The target is Protein C10 from Lygus hesperus, or possibly one domain of it: MMSDPSIFTPETARAALNAILEALEQEDNAVKINEAKVGAGNDMLKVMQYVFPLIVQVEMDVIKKFGFTDTREGIIQFTQLIVSLEKEDDIVADLHSQVRGYYLPPVTISNDMGL

The starting binder is a 125-residue nanobody: QVQLVESGGGSVQAGGSLRLSCAASGQVSSLYVMGWFRQAPGKEREGVAALFIRDGKTYYADSVKGRFTVSLDNAKNTVYLQMNSLKPEDTALYYCAADDSKNNYIFSDSWLDYWGQGTQVTVSA

Folding the sequences together gives this model.
């Protein structure tokens, strides 16, 4: 089941992003993600191979409750809608920035990449 | 529906060079990422190099940085892996992999849909 862009509102986007943040903070997820980040270190290819799939799986599990398929296609559609809405809603933008923060490598990202 | 065919594997002495090729055919215009994995005997398959087609950014495993270069010939839909200064520990079956899922920087076995059959690289001491 796919959400129609004309009915996916900033309010629904905020709820979905908050639910994603809550799921990422649950101990089971947080431990797995942190262990993968430590194992990957500064190797960005290992981050792409081992860390990002864990984060995306959490997002996929959450967004199905908001009418998206829990598939690669579903998360891509969800993300595109969020990117569109963050241009119009500062709260969506802030929440999405927090979710993106989970995708940053743990070891050197603040000094070497200028993020 | 994308098919990937690797070539260029072989045997070489340590310090030598090889160039692997991966020709893509089928619905290649939708591809977002192409790259290389390798699997040594008794080990898990690991990422070697990735090239993201839209922005041209490349990423390398730390073990190959400065020695391997991934590149793309868009006209031929072919990705290359230039391997220089080869070491015995580079001995592995090398796989080309690709995917058409946009907006995700995921480069893993479980995510990538398209895989070649592999080409063997053997580096003797």
């Amino acid at each position: 089941m796919m959400s129609d862009p004309s009915i996916f509102t900033p309010e629904t986007a905020r709820a979905a992003l908050n639910a994603i943040l809550e799921a990422l903070e649950q101990e089971d997820n947080a431990v797995k993600i942190n262990e993968a980040k430590v194992g990957a270190g500064n190797d960005m290819l290992k981050v792409m191979q081992y860390v990002f799939p864990l984060i995306v799986q959490v997002e996929m599990d959450v967004i199905k409750k908001f009418g998206f398929t829990d598939t690669r296609e579903g998360i891509i559609q969800f993300t595109q809608l969020i990117v569109s809405l963050e241009k119009e809603d500062d709260i969506v933008a802030d929440l999405h920035s927090q979710v993106r923060g989970y995708y940053l490598p743990p070891v050197t990202i603040s000094n070497d990449m200028g993020l | 529906q994308v098919q990937l065919v690797e070539s260029g594997g072989g045997s070489v002495q340590a310090g030598g060079s090889l160039r692997l090729s991966c020709a893509a055919s089928g619905q290649v215009s939708s591809l977002y990422v192409m790259g290389w994995f390798r699997q040594a005997p008794g080990k898990e398959r690991e990422g070697v190099a990735a090239l993201f087609i839209r922005d041209g950014k490349t990423y390398y495993a730390d073990s190959v940085k400065g020695r391997f270069t991934v590149s793309l010939d868009n006209a031929k839909n072919t990705v290359y892996l230039q391997m220089n200064s080869l070491k015995p520990e580079d001995t592995a079956l090398y796989y080309c992999a690709a995917d058409d899922s946009k907006n995700n920087y995921i480069f893993s076995d479980s995510w990538l849909d398209y895989w070649g059959q592999g080409t063997q690289v053997t580096v003797s001491a």

The site is mostly helical. The target's Met44, Leu45, Met48, Phe52, Pro53 and Val56 form a greasy patch, with Asp43, Gln49 and Arg72 offering polar contacts. The nanobody meets it with CDR3, CDR2 and a little framework. Residues are numbered sequentially along each chain, without an antibody numbering scheme. All structures and binding effects here come from computation, not experiment.

The first design pairs A50I in CDR2 with W111D in CDR3. Ala50 grazes the target's Leu45, while Trp111 lies against its Val56, Met60 and Arg72. Is this a gain-of-binding variant?

Prediction: No, it loses a great deal of binding and has no reliable pose. Replacing a large ring with a charge beside hydrophobic residues is probably costly, but either mutation could be responsible.

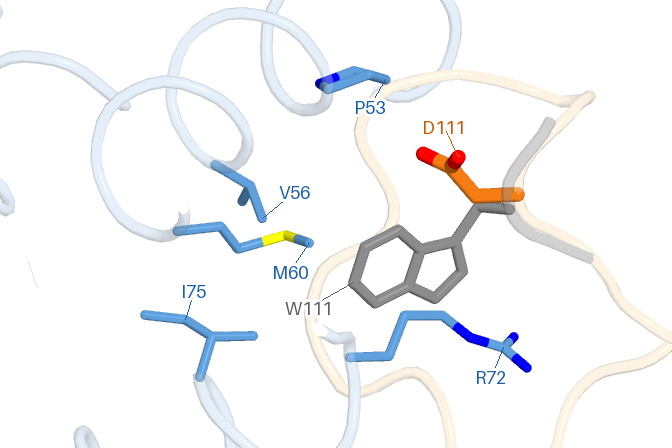
W111D laid onto the earlier pose near target Val56, Met60 and Arg72, with the old side chain gray, the new one orange and target residues blue. Only one of the repeated predictions is pictured each time, with dashes for its possible hydrogen bonds; only those that persist from model to model count as bonds in the text.

In CDR3, Tyr105 rests on the target's Met48 and Phe52. Would Y105R disrupt binding?

Prediction: Yes, severely, and no convincing pose emerges. With the loop as it stands, the aromatic contact may be hard to spare.

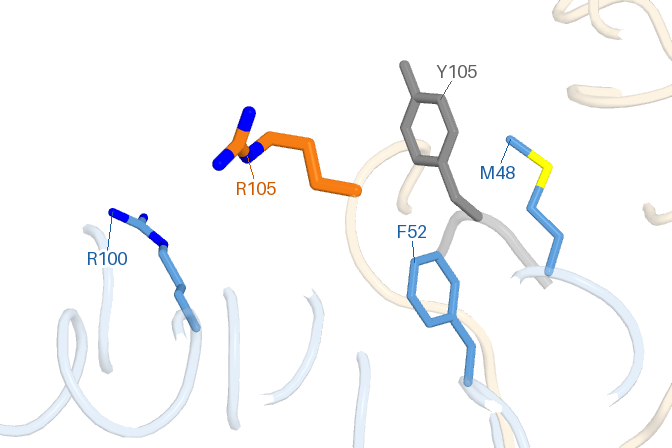
Y105R laid onto the earlier pose near target Met48, Phe52 and Arg100.

Ser101 in CDR3 hydrogen-bonds to the target's Arg72. Is S101T something I'd regret ordering?

Prediction: Not really; binding is about unchanged. Threonine keeps the hydrogen bond and adds a contact with the target's Ile76, apparently too little to matter. The starting design remains the current lead.

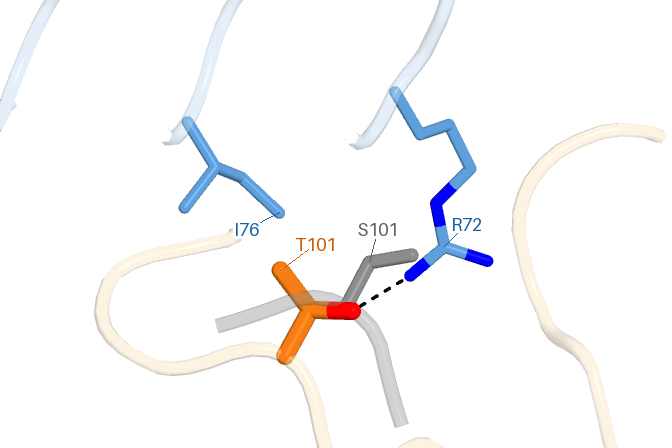
S101T beside target Arg72 and Ile76.

The binder's Phe107 sits on the target's Leu45 and Met48, and Trp111 covers Val56, Met60 and Arg72. Following F107Y and W111Y, how does the binder compare with the current lead?

Prediction: It binds far worse, without a trustworthy pose. Both positions stay aromatic, so ring shape or the added hydroxyls may matter, though this pair cannot separate the two mutations.

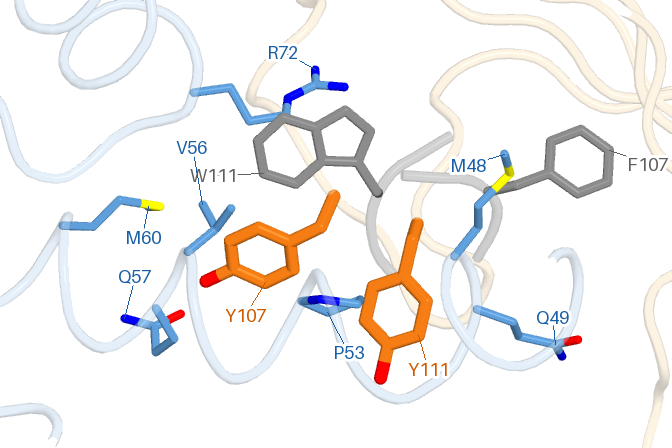
F107Y and W111Y laid onto the earlier pose near target Met48, Pro53, Val56 and Arg72.

Ser108 in CDR3 nestles against the target's Gln49. Would the binder do better or worse after S108D?

Prediction: Much worse, and it cannot be placed with confidence. A carboxylate is larger than a hydroxyl and costlier to strip of water, which may not suit this spot.

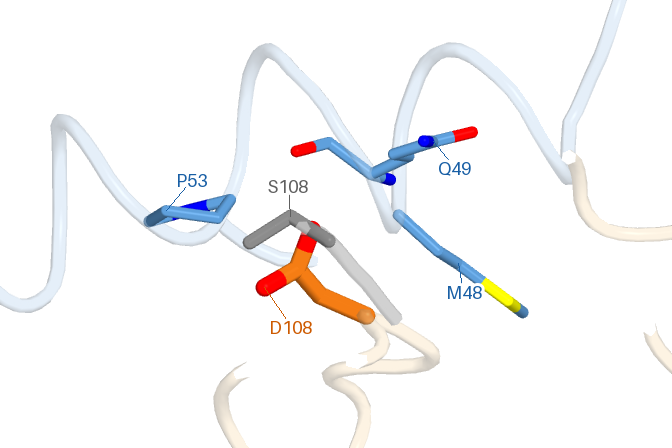
S108D near target Met48, Gln49 and Pro53.

Besides touching the target's Leu45 and Met48, Phe107 makes a backbone-to-backbone hydrogen bond with Met48. Which way does affinity move with F107W?

Prediction: It stays about where it is. Tryptophan preserves all those contacts, so there seems to be room for a larger ring but no reward for it. The current lead keeps Phe107.

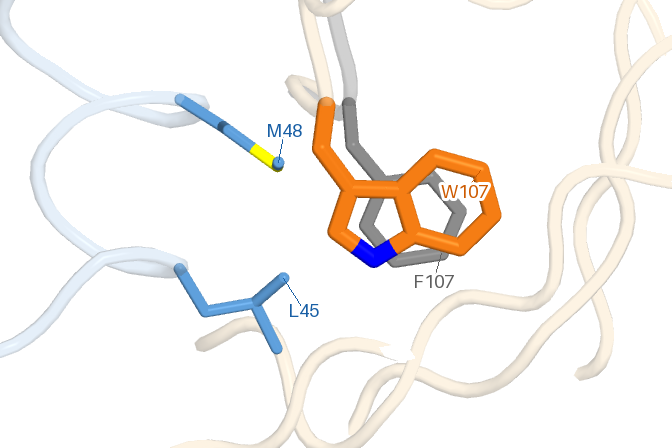
F107W against target Leu45 and Met48.

The binder's Ala50 only brushes the target's Leu45. Should A50T be considered a gain-of-binding variant?

Prediction: No, it loses binding heavily and has no dependable pose. A residue with little contact can still be short of space, and a branched side chain may crowd its neighbors.

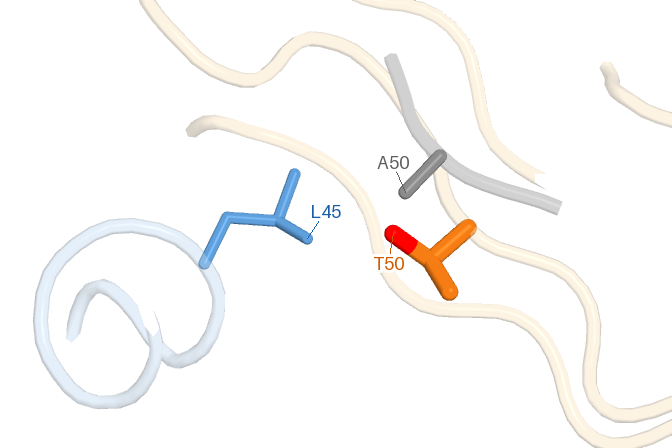
A50T beside target Leu45.

Tyr59 in CDR2 spans the target's Met44, Leu45 and Met48. Would Y59G disrupt binding?

Prediction: Yes, badly, leaving the pose uncertain. Glycine removes the whole ring and loosens the backbone, probably uncovering this end of the hydrophobic patch.

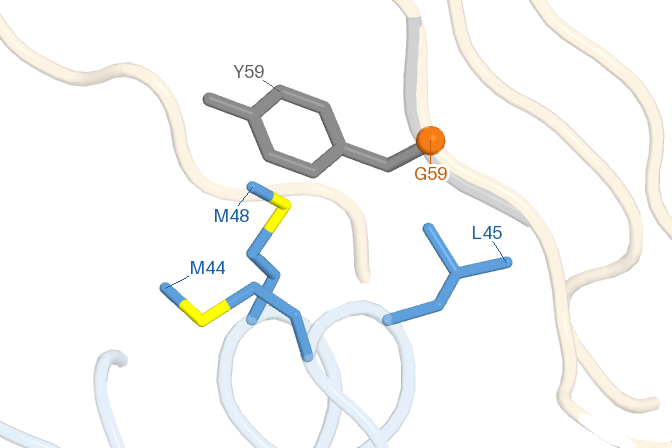
Y59G laid onto the earlier pose near target Met44, Leu45 and Met48.

The binder's Phe107 contacts the target's Leu45 and Met48, and its neighbor Ser108 contacts Gln49. Would I regret ordering F107Y with S108R?

Prediction: Probably; binding gets much worse, with no credible pose. Either the new hydroxyl or the long, charged arginine could be at fault. F107Y has now appeared in two heavy losses, but never alone.

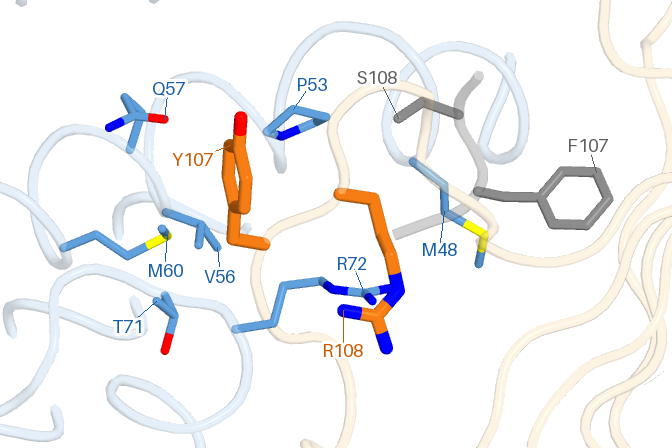
F107Y and S108R laid onto the earlier pose near target Met48, Pro53, Val56 and Arg72.

Trp111 lies on the target's Val56, Met60 and Arg72, and also has a backbone hydrogen bond to Arg72. Following W111Y alone, how does the binder compare with the current lead?

Prediction: It binds worse. Tyrosine touches the target's Pro53 and Val56 but loses Met60 and Arg72, suggesting that the smaller ring cannot bridge the same surface. The drop is milder than with F107Y included, so that mutation likely adds its own cost.

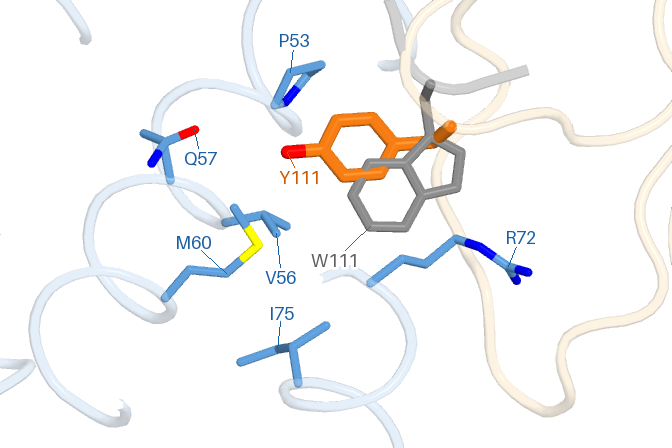
W111Y among target Pro53, Val56, Met60 and Arg72.

Asn103 in CDR3 makes only glancing contact with the target's Ile76 and Gln80. Would the binder do better or worse after N103F?

Prediction: Better. The new ring settles against the target's Val56, Ile75, Thr79 and Tyr103, plausibly burying surface that asparagine leaves unused. The binder's Asn104 also reaches target Tyr103, while its Ile106 slips off Pro53. This design becomes the current lead.

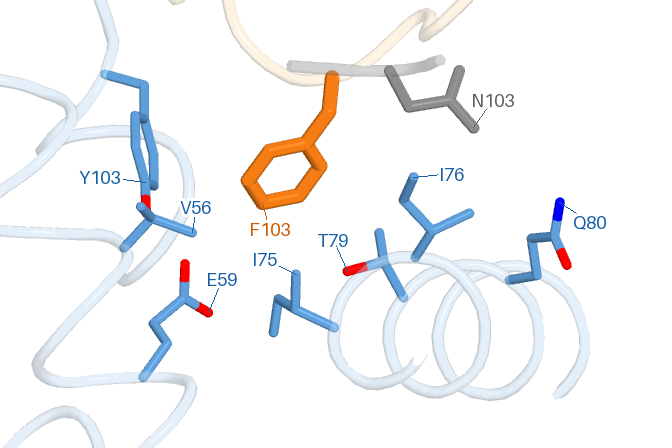
N103F among target Val56, Ile75, Thr79 and Tyr103.

In this lead, Ile106 touches the target's Val56, and Phe107 still rests on Leu45 and Met48. Which way does affinity move with I106K and F107V?

Prediction: Sharply downward, with no reliable pose. One mutation brings a charge to the greasy patch and the other shrinks a hydrophobic side chain, so either could explain it.

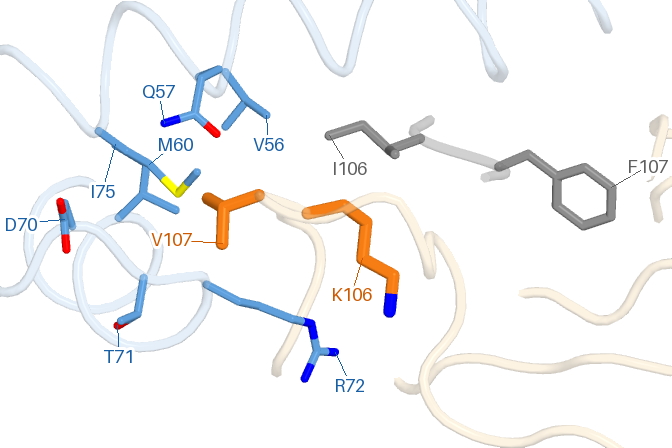
I106K and F107V laid onto the earlier pose near target Val56, Met60, Arg72 and Ile75.

The binder's Tyr105 still contacts the target's Met48 and Phe52. Is Y105R a gain-of-binding variant with N103F in place?

Prediction: No, it loses binding. Arginine keeps the Phe52 contact but gives up Met48. The binder's Asp100 also loses a salt bridge to target Arg72, and Asn104 leaves target Tyr103, hinting that the change unsettles this version of the loop.

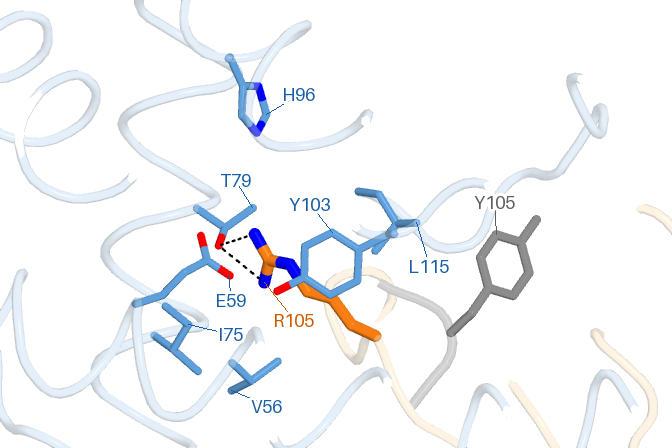
Y105R, with the old binder laid onto the new pose, near target Val56, Ile75, Tyr103 and Leu115.

Would Y105F, which only removes the hydroxyl from that ring on the target's Met48 and Phe52, disrupt binding?

Prediction: No, binding looks undisturbed. Phenylalanine keeps Phe52 and trades Met48 for the target's Tyr103, which the binder's Asn104 stops touching. The hydroxyl seems dispensable, and the current lead stays as it is.

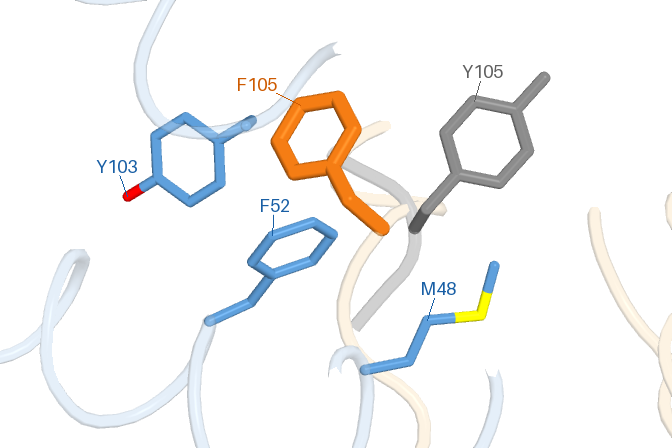
Y105F near target Met48, Phe52 and Tyr103.

In CDR3, Asn104 touches the target's Tyr103, and Asp113 forms a salt bridge with its Arg72. Would I regret ordering N104Y with D113Q?

Prediction: No, the pair improves binding and becomes the current lead. Tyr104 lies against the target's Val56, Ile75 and Tyr103 and hydrogen-bonds to Thr79, while Gln113 leans on Arg72 and hydrogen-bonds to it. The binder's Phe103 cedes Val56 and Ile75 and picks up Gln80, and Ile106 regains Pro53. Fuller coverage of the target may explain the gain, but neither mutation can take the credit alone.

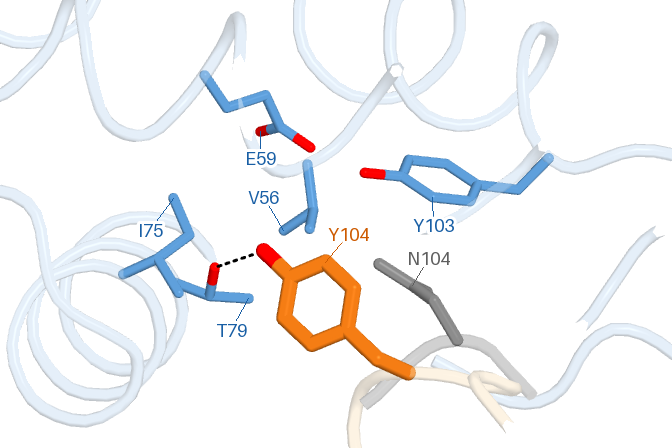
N104Y among target Val56, Ile75, Thr79 and Tyr103.

The binder's Ala50 remains in light contact with the target's Leu45. Following A50M, how does the binder compare with the current lead?

Prediction: It binds worse. Methionine reaches Leu45 and Met48, and the binder's Tyr105 gains the target's Leu104 and Pro105, but Trp111 comes off Val56. Extra bulk at position 50 may nudge the binder out of its best fit.

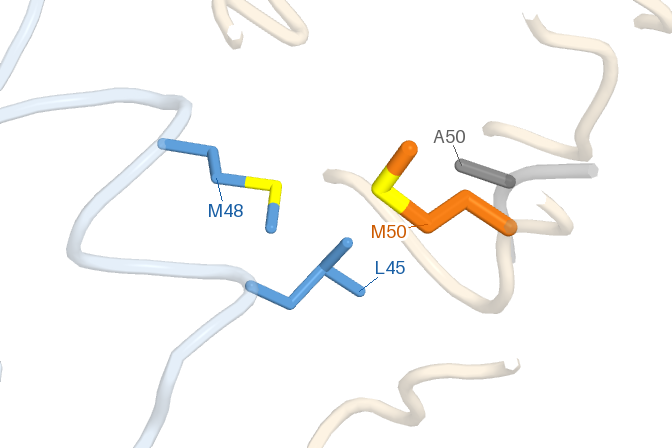
A50M against target Leu45 and Met48.

Trp111 now sits against the target's Val56, Arg72 and Ile75. Would the binder do better or worse after W111Q?

Prediction: Far worse. Glutamine only skims Arg72 and loses both hydrophobic partners. Together with the tyrosine result, this suggests that the position needs a broad, largely nonpolar ring.

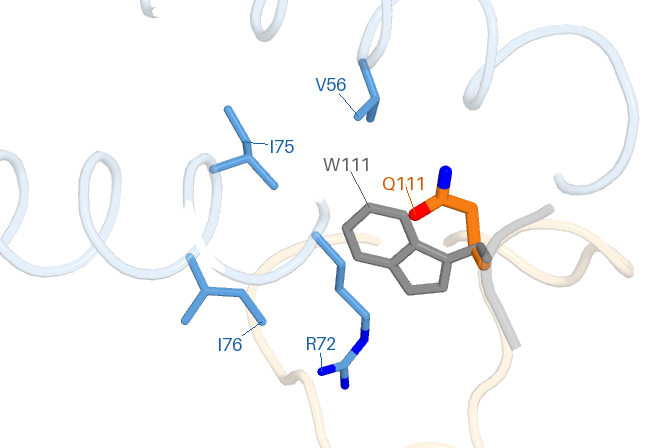
W111Q near target Val56, Arg72 and Ile75.

The binder's Tyr105 continues to rest on the target's Met48 and Phe52. Which way does affinity move with Y105R, now that N104Y and D113Q are present too?

Prediction: Upward, making this the current lead. Arginine leaves those residues for the target's Leu115, and Trp111 recovers its backbone hydrogen bond to Arg72. The same mutation lost twice before, so context matters. Perhaps Phe103 and Tyr104 now secure the loop well enough to free position 105, though the contacts do not settle this.

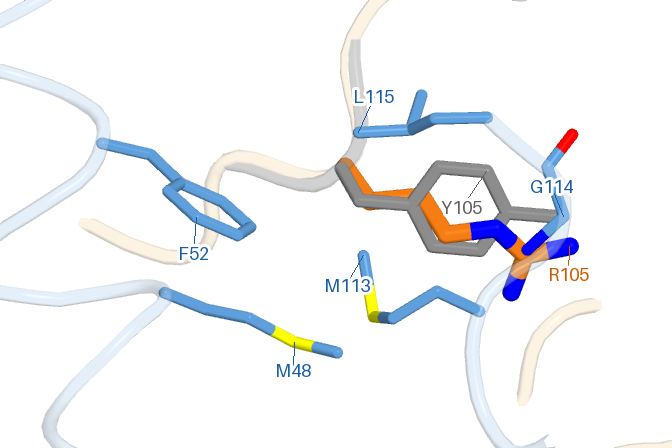
Y105R near target Met48, Phe52 and Leu115.

The binder's own Phe52, in CDR2, contacts the target's Met48. Should F52W be considered a gain-of-binding variant?

Prediction: No, the effect is neutral. The larger ring only grazes Met48, suggesting that this contact contributes modestly. The mutation is not carried forward.

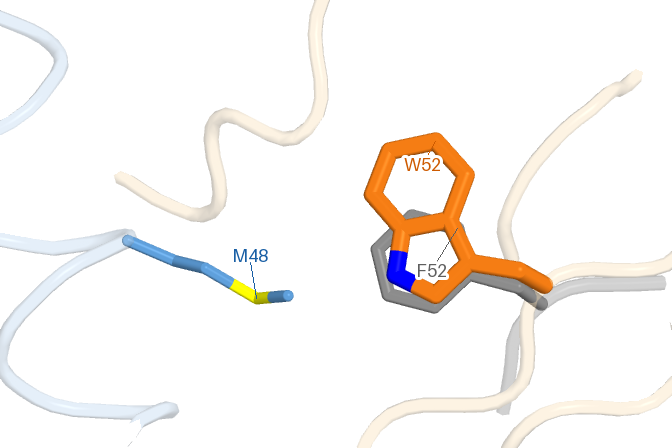
F52W beside target Met48.

The best design overall carries N103F, N104Y, Y105R and D113Q, all in CDR3. It has a confidently modelled interface and is predicted to bind far better than the starting nanobody.

Its sequence is: QVQLVESGGGSVQAGGSLRLSCAASGQVSSLYVMGWFRQAPGKEREGVAALFIRDGKTYYADSVKGRFTVSLDNAKNTVYLQMNSLKPEDTALYYCAADDSKFYRIFSDSWLQYWGQGTQVTVSA

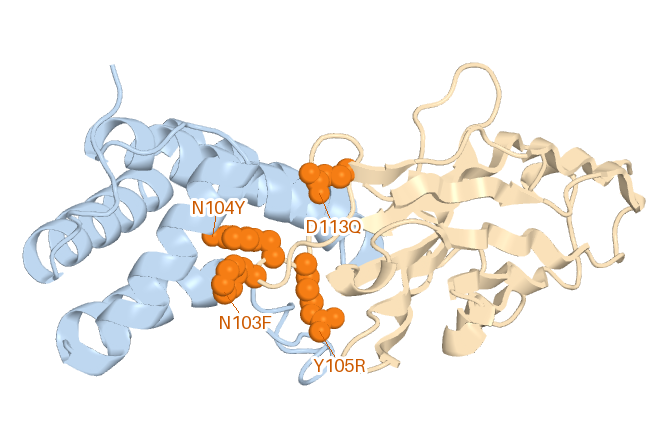
The final complex, with the target pale blue, the binder pale orange and the side chains that differ from the start as orange spheres.

For this target, the predictions favor broad hydrophobic coverage with polar contacts at the edges. The binder's Tyr59 and a nonpolar aromatic at 107 cover the target around Leu45 and Met48, Ile106 sits on Phe52, Pro53 and Val56, and Trp111 links Val56 and Ile75 to Arg72. Aromatics at binder positions 103 and 104 extend the interface toward the target's Thr79 and Tyr103. Target Arg72 takes salt bridges from Asp99 and Asp100 and a hydrogen bond from Gln113, while the framework makes backbone hydrogen bonds with target Asp43 and Gln49.

The predictions also favor keeping the binder's Ala50 and Ser108 small. They argue against removing the ring at 59, shrinking Trp111, or bringing charge to 108 and possibly 106. Position 105 depends on its surroundings: an aromatic is favored in the earlier leads, and arginine only once Phe103, Tyr104 and Gln113 are all in place.